Tuning a nanobody against sulfiredoxin

A tryptophan on a beta strand was the most distinctive residue of this site on an arthropod sulfiredoxin. The site also offered an aspartate, a lysine, two tyrosines and a short helix. All structures and outcomes below were computed, and none was checked by experiment.

Target sequence: MDTTVHSAGINETHLVPMSVIQRPIPSVLDEQKVQSLMETIKNEASEEEVPPIDLLWITGSEGGDYYFSFGGCHRFEAYKRLQRPTIKAKLVKSTLGDLYHYMGSSAPKYLA

Starting nanobody: QLQLVESGGGLVQAGGSMRLSCAASGFSIIASMGWHRQAPGKQRELVAKIAFGLTLYDDSVKGRFTISRDNTKNTVYLQMNSLKVEDTAVYYCAANRNTLYGPTVYWGQGTQVTVSS

This is the structural model for those sequences.
Amino acid sequence: MDTTVHSAGINETHLVPMSVIQRPIPSVLDEQKVQSLMETIKNEASEEEVPPIDLLWITGSEGGDYYFSFGGCHRFEAYKRLQRPTIKAKLVKSTLGDLYHYMGSSAPKYLA
Amino acid sequence: QLQLVESGGGLVQAGGSMRLSCAASGFSIIASMGWHRQAPGKQRELVAKIAFGLTLYDDSVKGRFTISRDNTKNTVYLQMNSLKVEDTAVYYCAANRNTLYGPTVYWGQGTQVTVSS
């Protein structure tokens, strides 16, 4: 089950700058999949059919905003290689505890 | 220099309304903006925030307060309606600038909101 269960009311997509997104777990990429996605993204009509990625939106204890991505590694990599400034995403209101589902003991104990 | 300037605070009667403004200058990219408040003897708490068009509210203000952002002016607003004595606090504007290493949070000087019964 994905992490959107915690914020079930948020289904809208937004254009999020690539520069704010953190991916703490190394991706395992299929190069053919990445190249195919890059071709799909270059065509405006087919780009509309690329699903948004999910972003965990976490507010830290001192007001910091964190945007974590765990799924969608091929989509993220394709946009990165094409040097796109933004990517379609669904922001899911999340907590530090939600990170443990993805990172286990590697999750930070504290976000400021 | 990066600066946040709040305005609009003051004294208001319970049940009344007030609008706060916060203008950000010197920022090239701001990921999110929002409002926090601190009542005497209490910790600073989130009131509302806006990022990429998405809004988030503390339960205590939901339905009464509205956050909005004018991206052309890098300005965030907090419309506060149906004010209660419990809303009395110093209200701080916050802006997040995100890098590869995470957010840096910038704070305004605060503006006092006092709600009298």

Numbering runs sequentially along each chain, without an antibody scheme. In the starting model, the binder's CDR2 loop set Lys49, Ala51, Leu54 and Leu56 against that tryptophan, target Trp57, while CDR3 covered target Gly63 to Tyr66. Each design was built on the working design, meaning the best one so far, and a mutation was carried forward only if it improved on it.

The Ala51 to Ser substitution in CDR2 greatly reduced predicted affinity for the target. Alanine had rested against target Trp57, and with serine the complex could not be modelled reliably. A hydroxyl probably cost too much to strip of water beside that ring.

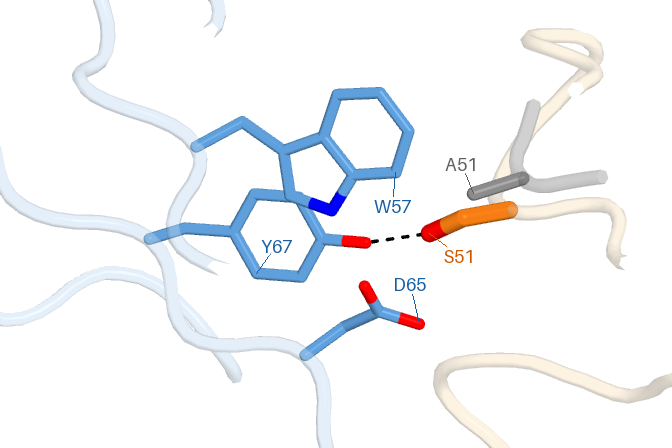
Ala51 to Ser, with the old side chain in gray, the new one in orange and target Trp57, Asp65 and Tyr67 in blue. Each close-up shows one of several predicted models, with close polar atoms joined by dashes; a bond that most other predictions lack is treated as absent in the text.

The computed binding call for Ala51 to Gly was a large loss. Glycine removed the methyl group that met target Trp57, and no dependable binding mode emerged. Lost packing and a looser backbone may both have contributed.

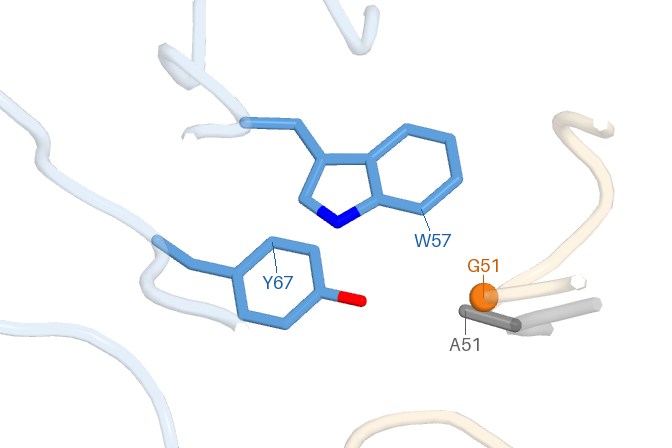
Ala51 to Gly beside target Trp57 and Tyr67.

Within the binder's CDR3, the Thr99 to Gln change decreased predicted affinity. Threonine had only grazed target Ser19, and the variant's placement was uncertain, so the contacts did not explain the loss.

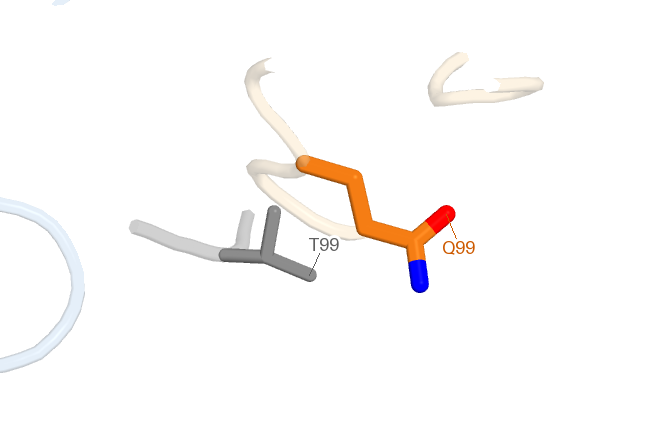
Thr99 to Gln, overlaid on the earlier pose, with no target residue near enough to draw.

The Leu56 to Phe substitution in CDR2 sharply reduced modelled affinity. Leucine had lain against target Trp57 and Lys93, whereas the variant gave no trustworthy complex. A rigid ring may have been too bulky for that spot.

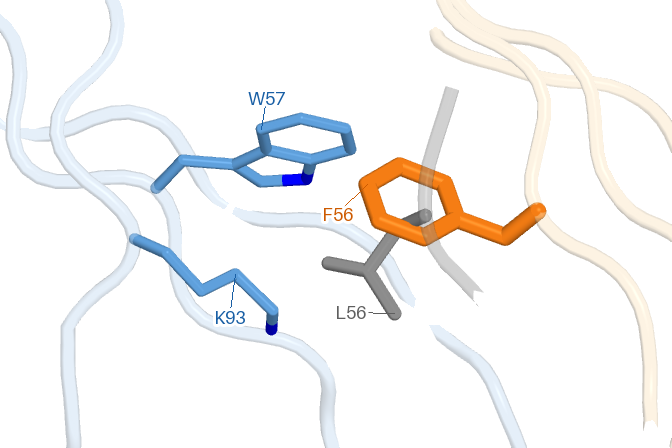
Leu56 to Phe beside target Trp57 and Lys93.

The predicted call for Pro103 to Ser in CDR3 was a loss. Proline had sat against target Gly64 and Tyr66, and the serine design could not be placed with confidence. The ring plausibly supplied both nonpolar contact and loop stiffness.

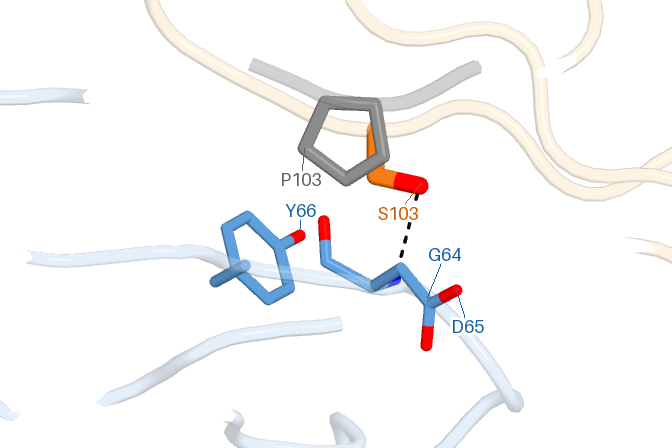
Pro103 to Ser beside target Gly64, Asp65 and Tyr66.

Within CDR2, the Leu56 to Asp change increased predicted affinity. Aspartate kept leucine's contacts with target Trp57 and Lys93 and added a salt bridge to the lysine. Pairing with a positive charge that leucine could only lean on likely explained the gain. Asp56 entered the working design.

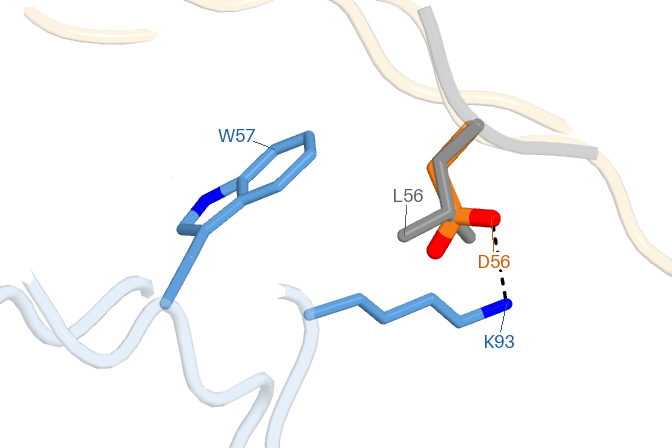
Leu56 to Asp beside target Trp57 and Lys93.

The Ala51 to Ser substitution, repeated with Asp56 present, again greatly reduced expected affinity. Alanine now touched both Trp57 and Tyr67 of the target, and serine left the complex unresolved. The new salt bridge apparently could not offset a polar group in that aromatic setting.

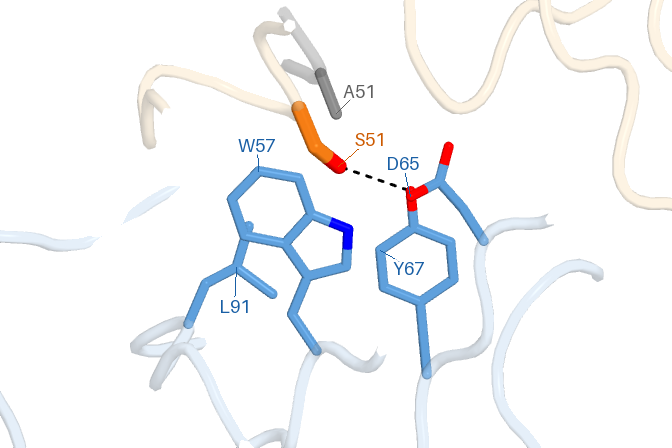
Ala51 to Ser among target Trp57, Asp65, Tyr67 and Leu91.

The computed call for Asp56 to Tyr was a large loss. The mutation removed the charge that paired with target Lys93, and no reliable pose was found. As with phenylalanine, a large ring seemed to fit poorly beside target Trp57.

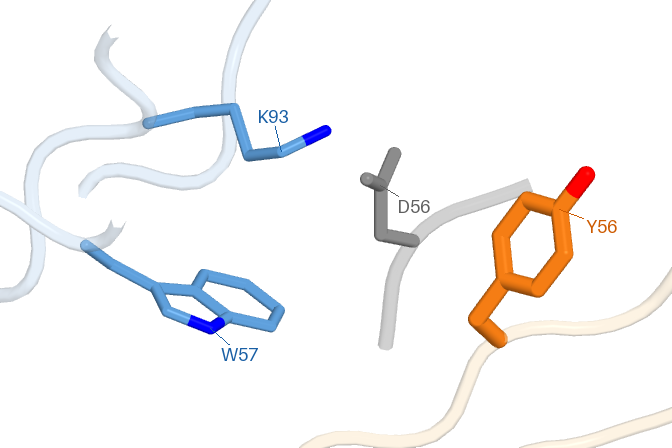
Asp56 to Tyr beside target Trp57 and Lys93.

Within CDR3, the Asn96 to Tyr change strongly decreased predicted affinity. Asparagine had hydrogen-bonded to the backbone of target Gly63 and Asp65 while nestling against Gly64 and Asp65. The variant had no convincing placement, probably because tyrosine could not reproduce a compact amide's bonds at such close range.

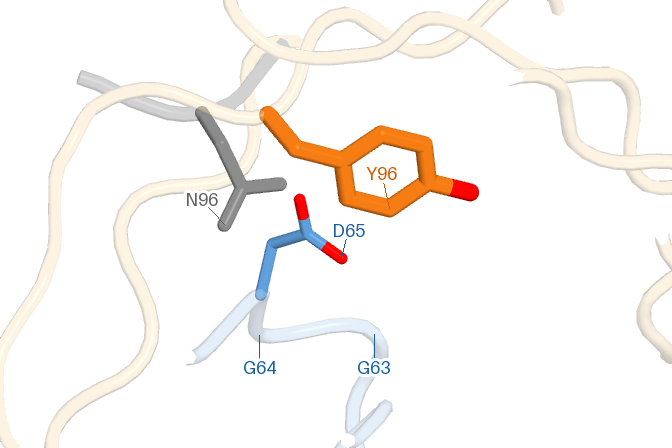
Asn96 to Tyr beside target Gly63, Gly64 and Asp65.

The Leu100 to Trp substitution in CDR3 greatly reduced modelled affinity. Leucine had only brushed target Ser19, Ile21 and Gln22, and the tryptophan design gave no dependable complex. Excess bulk was a possible cause, though such faint contacts could not settle it.

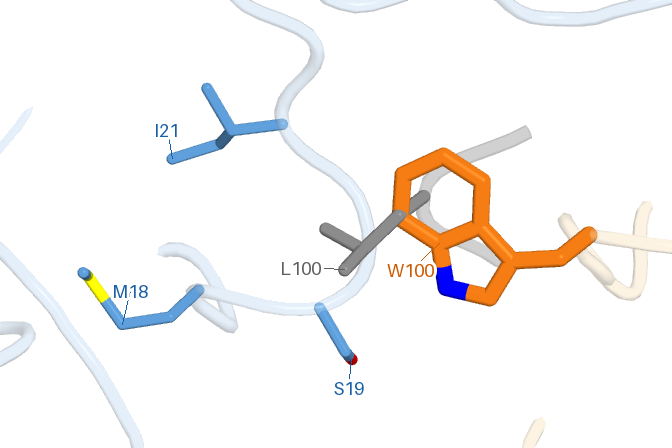
Leu100 to Trp, overlaid on the earlier pose, near target Met18, Ser19 and Ile21.

The predicted call for Leu100 to Gln was a gain. Leucine's glancing contacts gave way to a hydrogen bond between the backbones of binder Gln100 and target Ser19. The side chain's role was presumably indirect, with a flexible, polar residue letting the loop settle at the interface edge. Gln100 joined Asp56 in the working design.

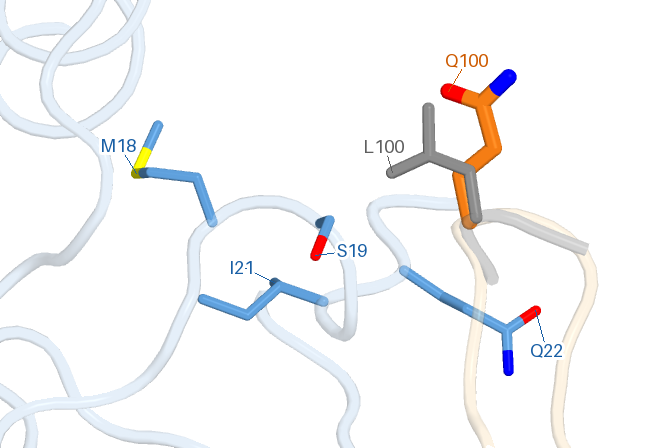
Leu100 to Gln near target Met18, Ser19, Ile21 and Gln22.

Within this updated binder, the Pro103 to Ser change sharply decreased predicted affinity. Serine retained contact with target Gly64 and Tyr66 and hydrogen-bonded to the Asp65 backbone, and binder Lys49 gained a bond to the target Gly64 backbone. However, binder Asn96 lost its packing against target Gly64, as did binder Asn98 against target Tyr67. The extra bonds seemed to be worth less than proline's shaping of the loop.

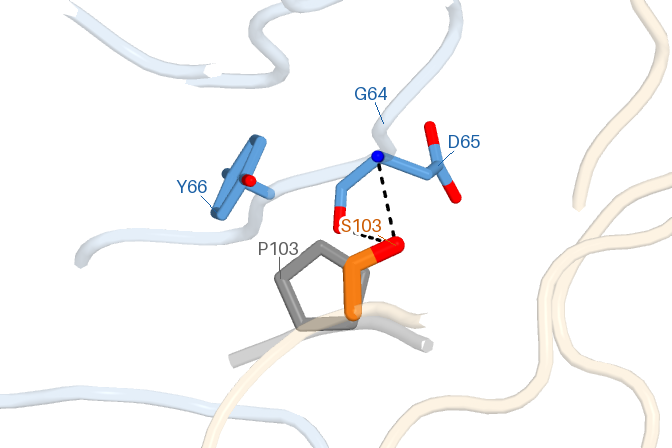
Pro103 to Ser with target Gly64, Asp65 and Tyr66.

The Asn98 to Trp substitution in CDR3 greatly reduced expected affinity. Asparagine had touched target Val20 and Tyr67 and bonded to the Asp65 backbone. Tryptophan spread over target Val20, Gln22 and Tyr66 without that bond, and the link from binder Gln100 to target Ser19 also disappeared. These losses apparently outweighed new packing and a backbone hydrogen bond from binder Ala31 to target Tyr67.

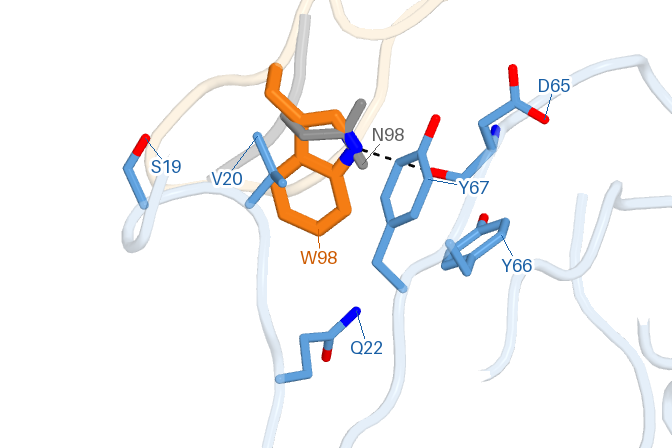
Asn98 to Trp among target Ser19, Val20, Gln22, Asp65, Tyr66 and Tyr67.

The computed call for Thr55 to Ser in CDR2 was essentially no change. Threonine had skimmed target Trp57 and serine made no consistent contact, so the missing methyl probably mattered little. The working design kept Thr55.

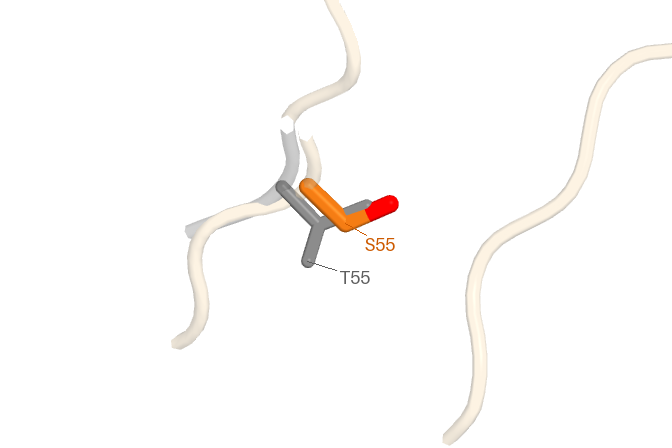
Thr55 to Ser, with no target residue near enough to draw.

Within CDR2, the Ala51 to Tyr change strongly decreased modelled affinity. Tyrosine still met target Trp57 but no longer Tyr67. Although binder Phe52 picked up target Leu91, binder Lys49 and Leu54 both came off Trp57, and Lys49 lost its hydrogen bond to target Thr59. The ring seemed to wedge its neighbours away from the surface.

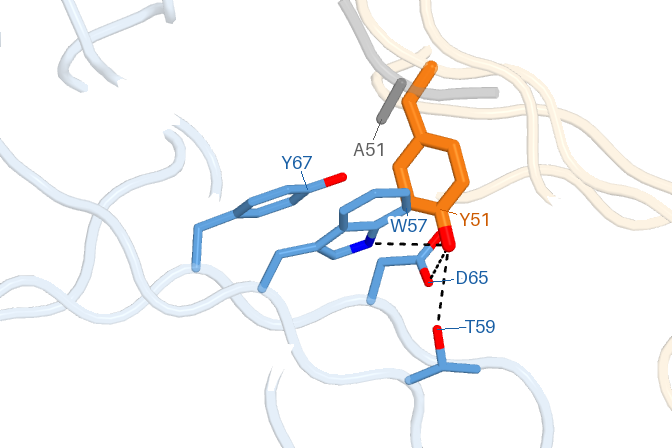
Ala51 to Tyr among target Trp57, Thr59, Asp65 and Tyr67.

The Ala31 to Glu substitution in CDR1 enhanced predicted affinity. Alanine had hardly reached target Val20 and Tyr67, while glutamate packed against Val20 in the helix. No new salt bridge appeared, so length may have mattered more than charge. Binder Lys49 also moved its hydrogen bond from target Thr59 to the Gly63 backbone, and binder Leu54 met target Glu12. Glu31 was carried forward.

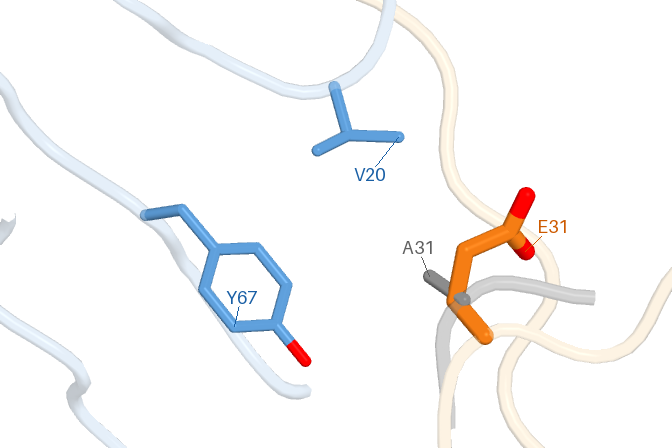
Ala31 to Glu beside target Val20 and Tyr67.

The predicted call for Leu54 to Ala in CDR2 was a gain. Leucine had contacted target Glu12, His14 and Leu91. Alanine kept the latter two and exchanged Glu12 for Trp57, while binder Phe52 reached target Val20. Trimming the side chain probably let the loop seat more closely, and Ala54 entered the working design.

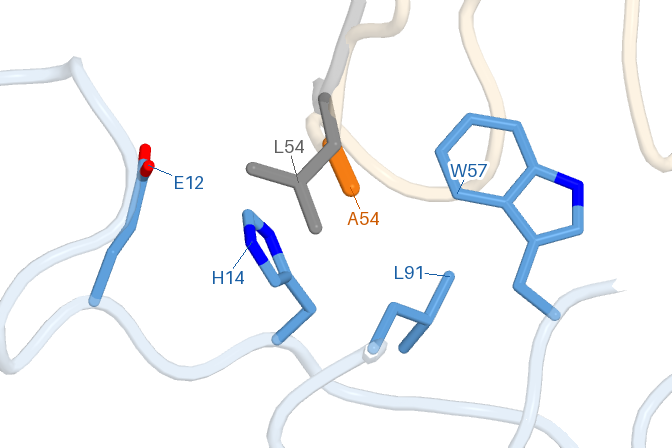
Leu54 to Ala among target Glu12, His14, Trp57 and Leu91.

Within CDR2, the Phe52 to Met change decreased expected affinity. Methionine preserved the backbone hydrogen bond to target His14 and the packing against Val16, Pro17 and Tyr67, but lost Val20. A broad ring likely covered this nonpolar patch better than a flexible chain.

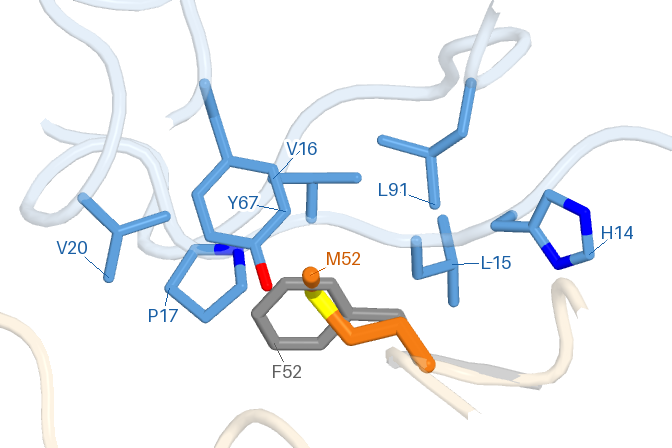
Phe52 to Met among target residues including His14, Val16, Pro17, Val20 and Tyr67.

The Ser32 to Thr substitution in CDR1 reduced predicted affinity. Serine had hydrogen-bonded to target Asp65, whereas threonine merely pressed against it and bonded to target Tyr67. Binder Trp107 gained contact with target Gly63, but the bond to the charged aspartate was probably more valuable.

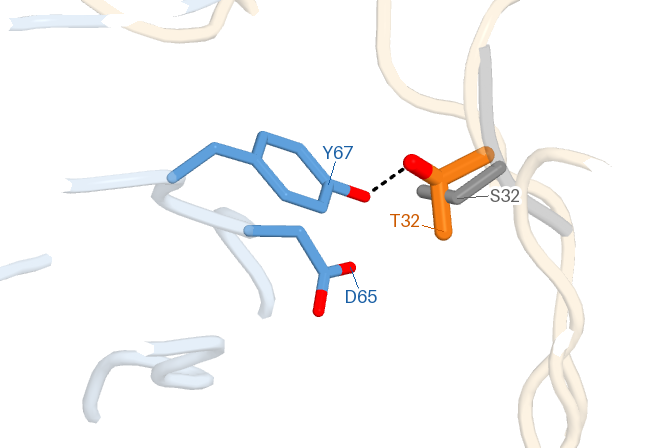
Ser32 to Thr beside target Asp65 and Tyr67.

The best design overall combined Ala31 to Glu, Leu54 to Ala, Leu56 to Asp and Leu100 to Gln. It was predicted to bind far better than the starting nanobody, with a confidently modelled interface.

Final sequence: QLQLVESGGGLVQAGGSMRLSCAASGFSIIESMGWHRQAPGKQRELVAKIAFGATDYDDSVKGRFTISRDNTKNTVYLQMNSLKVEDTAVYYCAANRNTQYGPTVYWGQGTQVTVSS

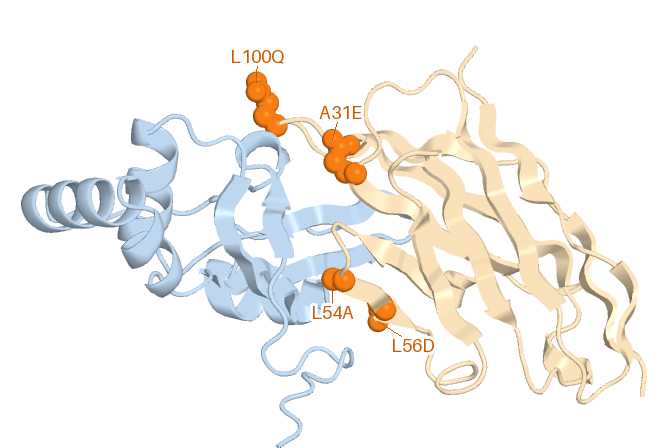
The final complex, with the target in pale blue, the binder in pale orange and the mutated side chains as orange spheres.

Taken together, the predictions favored compact side chains around target Trp57: alanine at binder positions 51 and 54, and aspartate at 56 to pair with target Lys93. Position 51 looked especially strict, since smaller, more polar and larger replacements all fared much worse. The nonpolar patch around target Val20 was best served by the binder's aromatic Phe52 and the reach of Glu31.

Around target Asp65, the favored binder kept a salt bridge from Lys49, which was never mutated, and hydrogen bonds from the small polar Ser32, Asn96 and Asn98. In CDR3 the predictions also preferred Thr99, Gln100 and a rigid Pro103. They argued against adding aromatic bulk at binder positions 51, 56, 96, 98 or 100, and against trading those established hydrogen bonds or the proline for new contacts.